# A nanobody against an Alloprevotella DUF5991 domain-containing protein

The target, a DUF5991 domain-containing protein from Alloprevotella: MNKKKTLGFKVKDASWQGTYEYYLQASELPPVFVGYTLDIKRNSCIFEGNGQMVTFRILCAVKNESENELTLVYGRSLSEMNSLSQSLQRSPSLVKLYRHNGKYYLQSPCIVDKKGRANVKVACEKLKASN

The starting binder, a nanobody of 124 residues: EVQLLESGGGEVQPGGSLRLSCAASGFSLSMSLTSWYRQAPGKQREWVSIIDSDGDTYYAESVKGRFTISRDNAKNTLYLQMSSLRAEDTAVYYCARPDFRRPGSGPNGFSNYWGQGTLVTVKP

A model of the two together, with the target as the first chain:
């Protein structure tokens, strides 16, 4: 029997706040890209995918937060559900964010690296939170 | 904040060369997808070239073989080397960086942060 757990939406350490980006080429000329963002604000964490066949925007619940790792799980969808967002809802994990010496990495079942390997750490860039 | 500042435009004769520069701040070119676009008078802005974080380059057919995109990661500066210039290359040239949270209708599929542009005039 699974024990239900209520998770919050706040990241405790403000140093996580920002917008984290990763992108990957989806097609040939002109090149078309898929972009993934994780936007961490004081009271929300939003994981978003945009691009060819990739469309989702998910409010994340915080499952675990340590000094160098943030584990986020599906909270609720902020956009129209599709097969990808339904798959992400059923996944046991949504996205992890890692940091080490000012460098950042994302990991998600829906993110592949340039070699096509899913759910591995990929380097990403932290930007100031957008307006 | 993301900022882009183009320079290096000017007048040239047909067949001439110019190098455009784009100083970037608020993000790292080594981690980013960055582009050159251009807009001729009375025309829509069009994609010219893209360089990705791995340094792979892509070009619009109209400039392939004549233009070269490159960057200097230490200076965080994007370049467009233009050669064999033609009258139809006359345009304001912009550097750009996509905002991956804002889908768009452009060739990269996203709305961009833009610089102010630099004018290139190829004399008839």
């Amino acid at each position: 029997m699974n024990k239900k757990k209520t998770l919050g939406f706040k990241v405790k350490d403000a140093s996580w706040q920002g917008t984290y980006e990763y992108y990957l080429q989806a097609s040939e000329l002109p090149p078309v890209f898929v972009g993934y963002t994780l936007d961490i604000k004081r009271n929300s964490c939003i994981f978003e995918g945009n691009g060819q066949m990739v469309t989702f925007r998910i409010l994340c619940a915080v499952k675990n937060e340590s000094e160098n790792e943030l584990t986020l799980v599906y909270g609720r969808s902020l956009s129209e559900m599709n097969s990808l967002s339904q798959s992400l809802q059923r996944s046991p994990s949504l996205v992890k964010l890692y940091r080490h010496n000012g460098k950042y990495y994302l990991q998600s079942p829906c993110i592949v690296d340039k070699k096509g390997r899913a759910n591995v750490k990929v380097a990403c860039e932290k930007l100031k939170a957008s307006n | 904040e993301v900022q882009l500042l183009e320079s290096g435009g000017g007048e040239v004769q047909p067949g001439g060369s110019l190098r455009l520069s784009c100083a970037a701040s608020g993000f790292s070119l080594s981690m980013s997808l960055t582009s050159w676009y251009r807009q001729a008078p009375g025309k829509q802005r069009e994609w010219v070239s893209i360089i990705d974080s791995d340094g792979d380059t892509y070009y619009a057919e109209s400039v392939k073989g004549r233009f070269t995109i490159s960057r200097d990661n230490a200076k965080n500066t994007l370049y467009l080397q233009m050669s064999s210039l033609r009258a139809e290359d006359t345009a304001v040239y912009y550097c750009a960086r996509p905002d991956f949270r804002r889908p768009g209708s452009g060739p990269n599929g996203f709305s961009n942060y833009w610089g102010q542009g630099t004018l290139v005039t190829v004399k008839p």

The site consists of target strands and their adjoining loops. It offers the aromatic rings of Tyr23 and Phe33, the acidic groups of Glu21, Asp39 and Glu125, and the basic side chain of Lys114. All three of the nanobody's complementarity-determining regions (CDRs) reach it. Numbering is sequential along each chain and follows no antibody scheme.

All structures and binding changes are computed predictions, not measurements. Each step modifies the incumbent, the best design so far.

## CDR1 and the target strands

The binder is first altered by F27Y+L33F, and its predicted grip on the target loosens greatly. Binder position 27 only grazes the target with either ring. At binder position 33, phenylalanine keeps leucine's packing against target Tyr23 and Phe33, reaches Gln25 and adds a backbone hydrogen bond to Tyr23. However, binder Ser53 loses its hydrogen bonds to that tyrosine. The larger side chain may disturb its neighbours, but the step does not separate the two substitutions. Neither is kept.

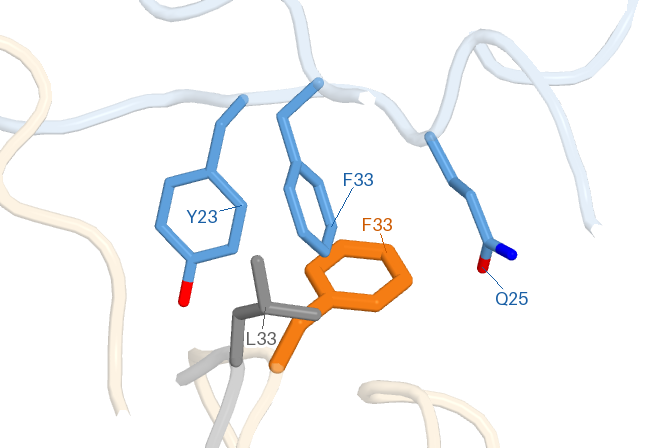
L33F beside target Tyr23, Gln25 and Phe33, with the old side chain gray, the new one orange and target residues blue. These views use one predicted model apiece and draw its polar contacts as dashes; some don't hold up in repeat predictions, and the text doesn't count them.

Carrying M31W, the binder forms a predicted interaction weaker than the incumbent's. Tryptophan lies against target Ala123, Cys124 and Glu125, as methionine does, so its bulk brings no new partner, while binder Ile50 loses contact with target Phe33. A flexible chain may follow this surface better than a rigid ring. Methionine stays.

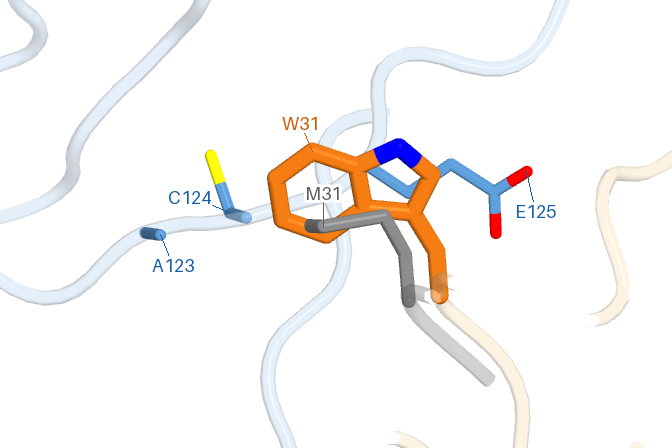
M31W beside target Ala123, Cys124 and Glu125.

## Polar contacts of CDR2 and CDR3

Introduced into the incumbent, Y58S produces essentially no net change in modelled binding. Binder Tyr58 hydrogen-bonds to target Gln25 and rests against Gln25 and Pro31, whereas serine finds no lasting partner. New contacts elsewhere may compensate, including a salt bridge from binder Asp52 to target Lys114. The substitution is not adopted.

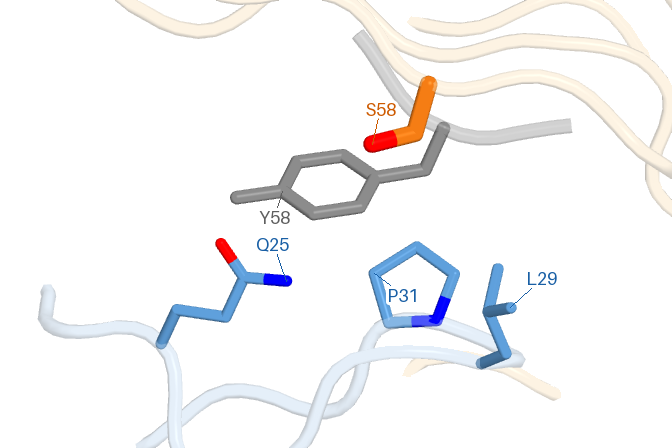
Y58S with target Gln25, Leu29 and Pro31.

R101Y is evaluated for its effect on binding, and the prediction is strongly unfavorable. In CDR3, Arg101 lies against target Thr37 and Glu48, forms a salt bridge with Asp39 and hydrogen-bonds to Ser130. Tyrosine cannot supply the positive charge, which may explain the loss, but its placement is too uncertain for its contacts to be described. The starting design remains the incumbent.

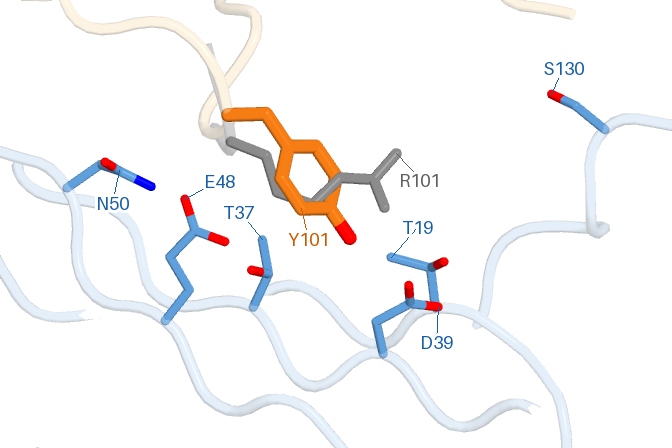
R101Y with target residues including Thr37, Asp39, Glu48 and Ser130.

## Around target Tyr23 and Glu125

The binder is altered by S53R, and its predicted grip tightens. Serine at this CDR2 position already hydrogen-bonds to target Tyr23. Arginine keeps the bond made by the binder's backbone, bonds to the tyrosine's backbone and adds packing against target Tyr22 and Tyr23. Its long chain and hydrogen-donating tip probably supply the benefit, since no salt bridge appears. S53R is carried forward.

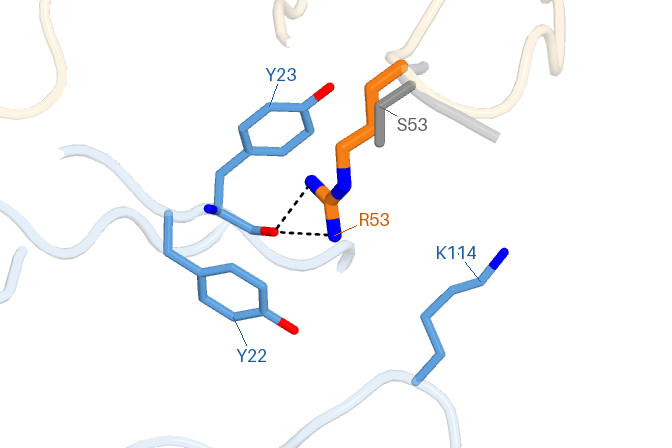
S53R with target Tyr22, Tyr23 and Lys114.

With L33A, the binder forms a predicted interaction stronger than the incumbent's. Although smaller, alanine retains the backbone hydrogen bond to target Tyr23 and the packing against target Tyr23 and Phe33. Nearby contacts shift: binder Trp47 meets target Leu29, binder Ile50 meets target Pro31, and binder Tyr58 moves its hydrogen bond from target Gln25 to Glu28. Less bulk may let the two surfaces settle together more comfortably. L33A joins S53R in the incumbent.

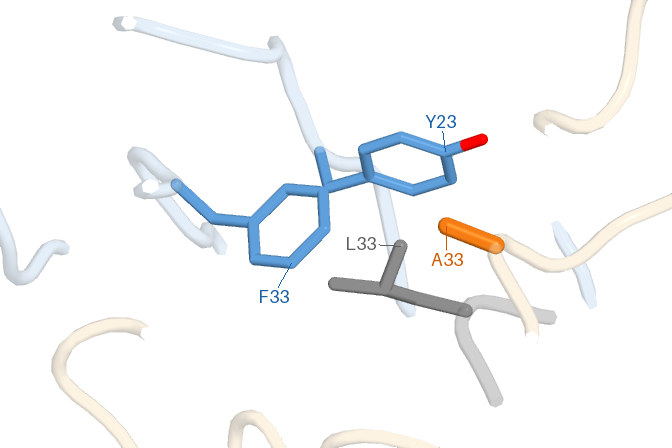
L33A beside target Tyr23 and Phe33.

Introduced into this new incumbent, M31W produces a loss in predicted binding. Tryptophan touches target Ala123 and Glu125 but gives up methionine's contact with Cys124. Target Glu125 also loses its hydrogen bond with binder Ser32 and its salt bridge with binder Arg97. A setback in both backgrounds suggests a poor local fit, and binder Met31 is retained.

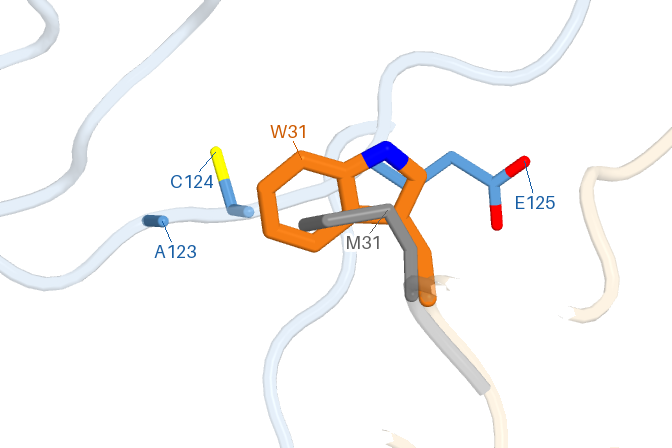
M31W with target Ala123, Cys124 and Glu125.

## The CDR3 face

For F110S, the computed effect on binding is strongly unfavorable. Binder Phe110 covers target Phe33, Val34 and Asn50, while serine maintains no contact. Binder Arg53 also loses its hydrogen bonds to target Tyr23. The ring appears to provide a broad nonpolar surface that a small polar residue cannot replace, and it stays.

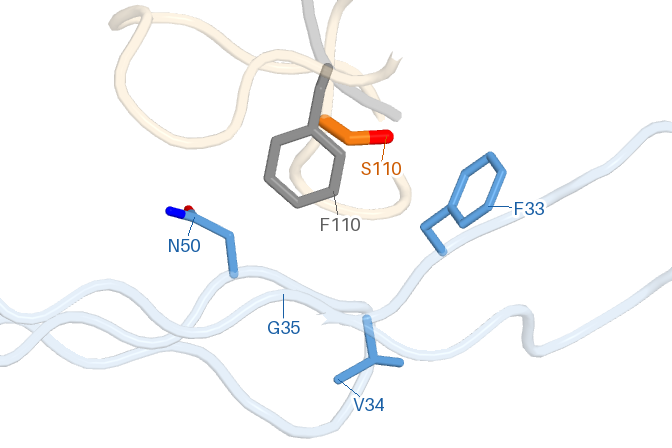
F110S with target Phe33, Val34, Gly35 and Asn50.

The binder is altered by F100L+N108G, and its predicted grip stays about as it was. Binder Leu100 preserves the ring's contacts with target Glu21, Tyr23 and Gly35, exchanging Phe33 for Thr37. Binder Gly108 loses asparagine's packing against target Phe33 but keeps the hydrogen bond between their backbones, which needs no side chain. These surviving contacts may explain why the pair is tolerated. The incumbent is unchanged.

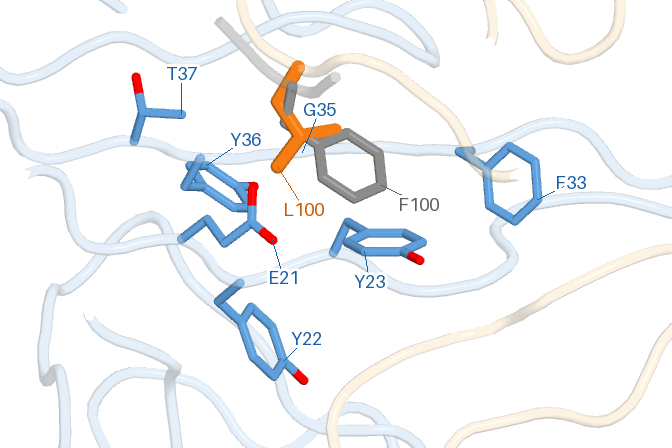
F100L with target residues including Glu21, Tyr23, Phe33, Gly35 and Thr37.

Carrying R101L, the binder forms a far weaker predicted interaction than the incumbent does. Here binder Arg101 rests on target Thr19 and Thr37, and leucine reaches only Thr37. The salt bridge to target Asp39 is not seen in this incumbent, so its loss cannot simply be blamed. Taken with the tyrosine result, the outcome suggests that arginine's reach and charged tip together suit this polar patch. Arginine is kept.

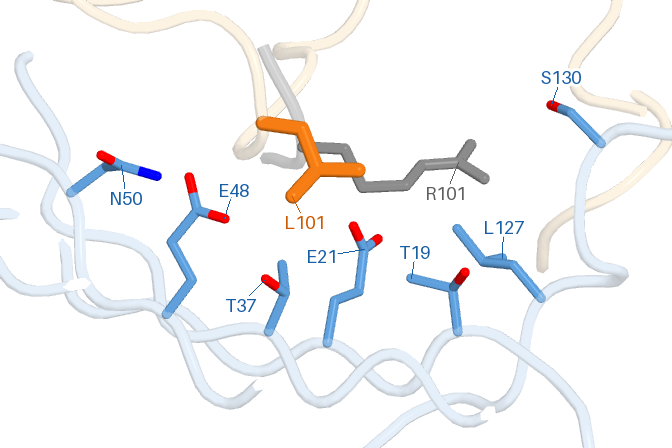
R101L with target residues including Thr19, Glu21 and Thr37.

## CDR1, CDR2 and the target's glutamates

Introduced into the incumbent, F27G+S32R produces a large loss in modelled binding. Binder Arg32 replaces serine's hydrogen bond to target Glu125 with salt bridges to Glu21 and Glu125. Meanwhile, binder Arg97 loses its bridge to target Glu21, and binder Ser28 its backbone bond to target Glu125. The new arginine may compete for partners already engaged. Alternatively, glycine removes a ring that hardly meets the target but could support CDR1. The effects cannot be separated, and both substitutions are dropped.

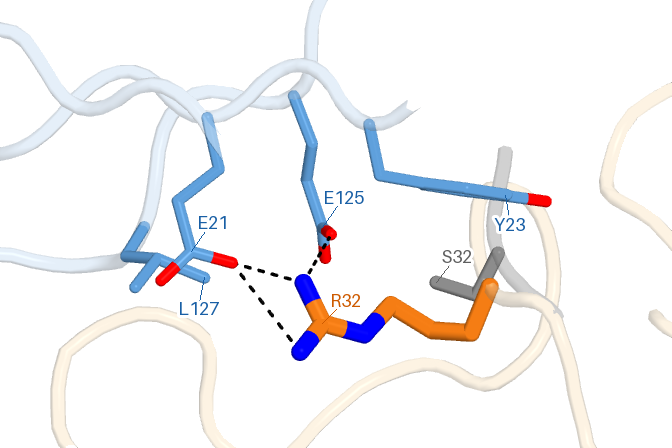
S32R with target Glu21, Tyr23, Glu125 and Leu127.

Y58H is evaluated for its effect on binding, and the prediction is neutral. Histidine lies against target Glu28 as tyrosine does, but without the hydrogen bond, while binder Arg101 gains a bond to target Thr19. The bond to Glu28 seems dispensable. With no clear gain, tyrosine stays.

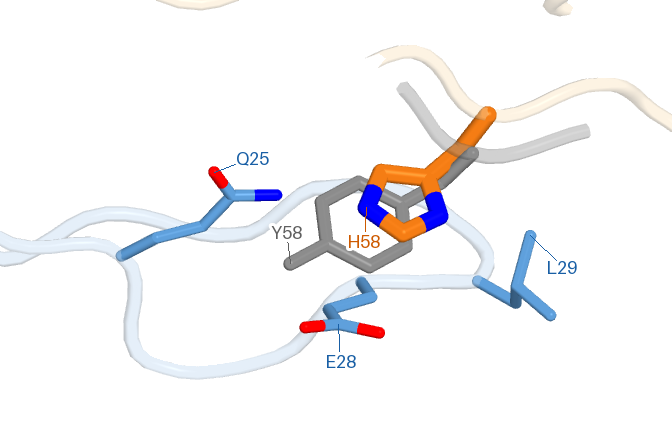
Y58H with target Gln25, Glu28 and Leu29.

The binder is altered by A33I, and its predicted grip loosens. Isoleucine still touches target Tyr23 and Phe33 but lacks alanine's backbone hydrogen bond to Tyr23. Binder Tyr58 returns to target Gln25 and Pro31, its partners when binder position 33 holds leucine. This reversal supports the inference that bulk here changes how the nanobody sits. Alanine is retained.

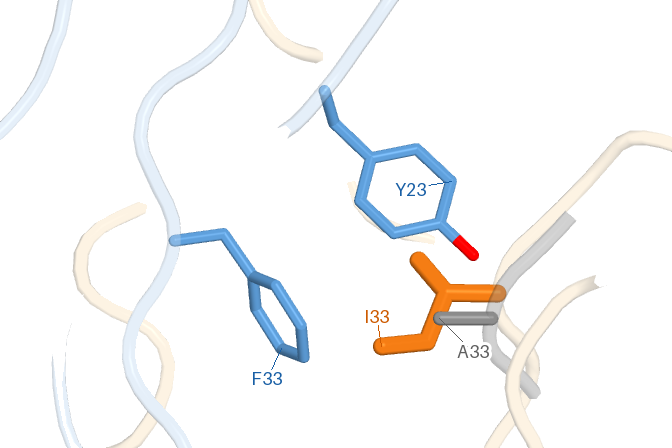
A33I beside target Tyr23 and Phe33.

## The CDR3 backbone

Carrying G104S+P107G, the binder forms a predicted interaction stronger than the incumbent's. Binder position 104 has no persistent target contact before or after, and position 107 only brushes target Pro31 and Val32. Some polar contacts elsewhere disappear, so the contacts do not explain the gain. A change in loop shape or flexibility is plausible, though neither substitution can be credited alone. Both are carried forward.

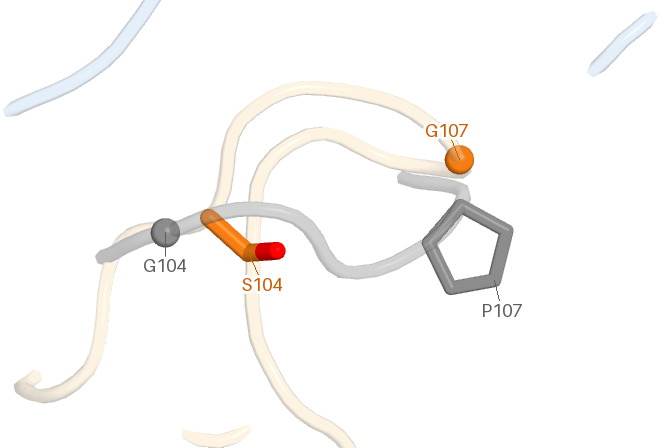
G104S+P107G, with no target residue near enough to be drawn.

## The CDR2 side chains

Introduced into the incumbent, Y58F produces no appreciable change in predicted binding. Both rings rest against target Glu28, and tyrosine's hydroxyl makes no hydrogen bond to the target in this background, so there is probably little to lose. The incumbent stands.

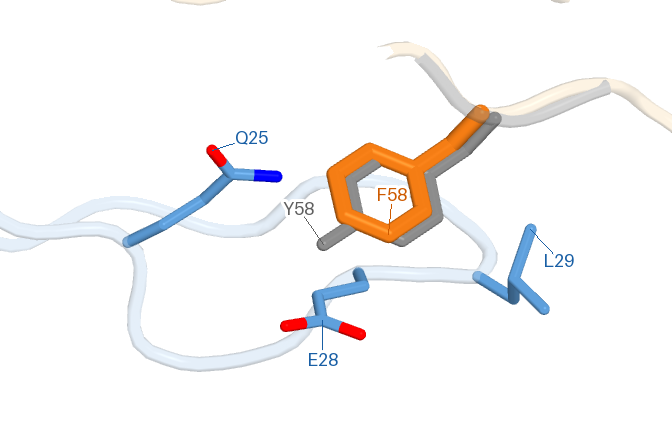
Y58F with target Gln25, Glu28 and Leu29.

For the reversion R53S, the computed effect on binding is unfavorable. Serine still hydrogen-bonds to target Tyr23 but loses arginine's packing against it, and binder Phe110 loses contact with target Val34. The result agrees with the forward substitution and suggests that covering the tyrosine adds something beyond hydrogen bonding. Arginine stays.

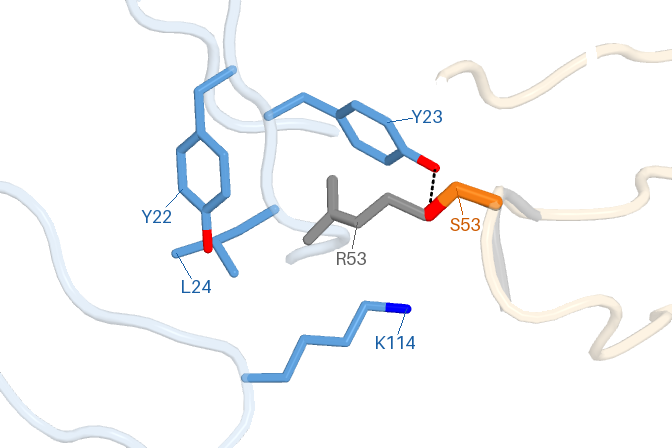
R53S with target Tyr22, Tyr23, Leu24 and Lys114.

## The whole interface

The best design carries L33A+S53R+G104S+P107G. It is predicted to bind far better than the starting nanobody, and its interface is modelled with confidence.

Its sequence: EVQLLESGGGEVQPGGSLRLSCAASGFSLSMSATSWYRQAPGKQREWVSIIDRDGDTYYAESVKGRFTISRDNAKNTLYLQMSSLRAEDTAVYYCARPDFRRPSSGGNGFSNYWGQGTLVTVKP

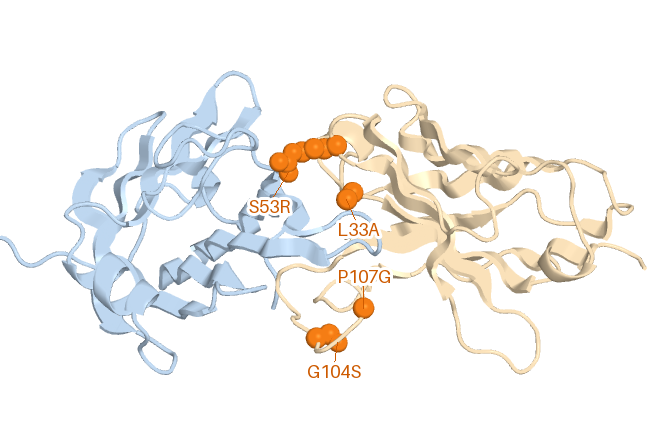
The final complex, with the target pale blue, the binder pale orange and side chains that differ from the start as orange spheres.

The predictions favor a binder that fits closely around target Tyr23 and Phe33. On the binder, this means a small alanine at position 33, a long arginine at 53 that both packs and hydrogen-bonds, and a phenylalanine ring at 110. They also favor binder Arg101 near target Thr19, Thr37 and Asp39, and flexible binder Met31 against target Ala123 to Glu125. Binder Ser104 and Gly107 are favored as a pair, for uncertain reasons. Binder position 58 is permissive, and F100L+N108G is tolerated.

The predictions argue against larger side chains at binder position 33, tryptophan at 31, serine at 53 or 110, tyrosine or leucine at 101, and the pair F27G+S32R. On this surface, a new contact, even a salt bridge, has to be weighed against the contacts that disappear with it.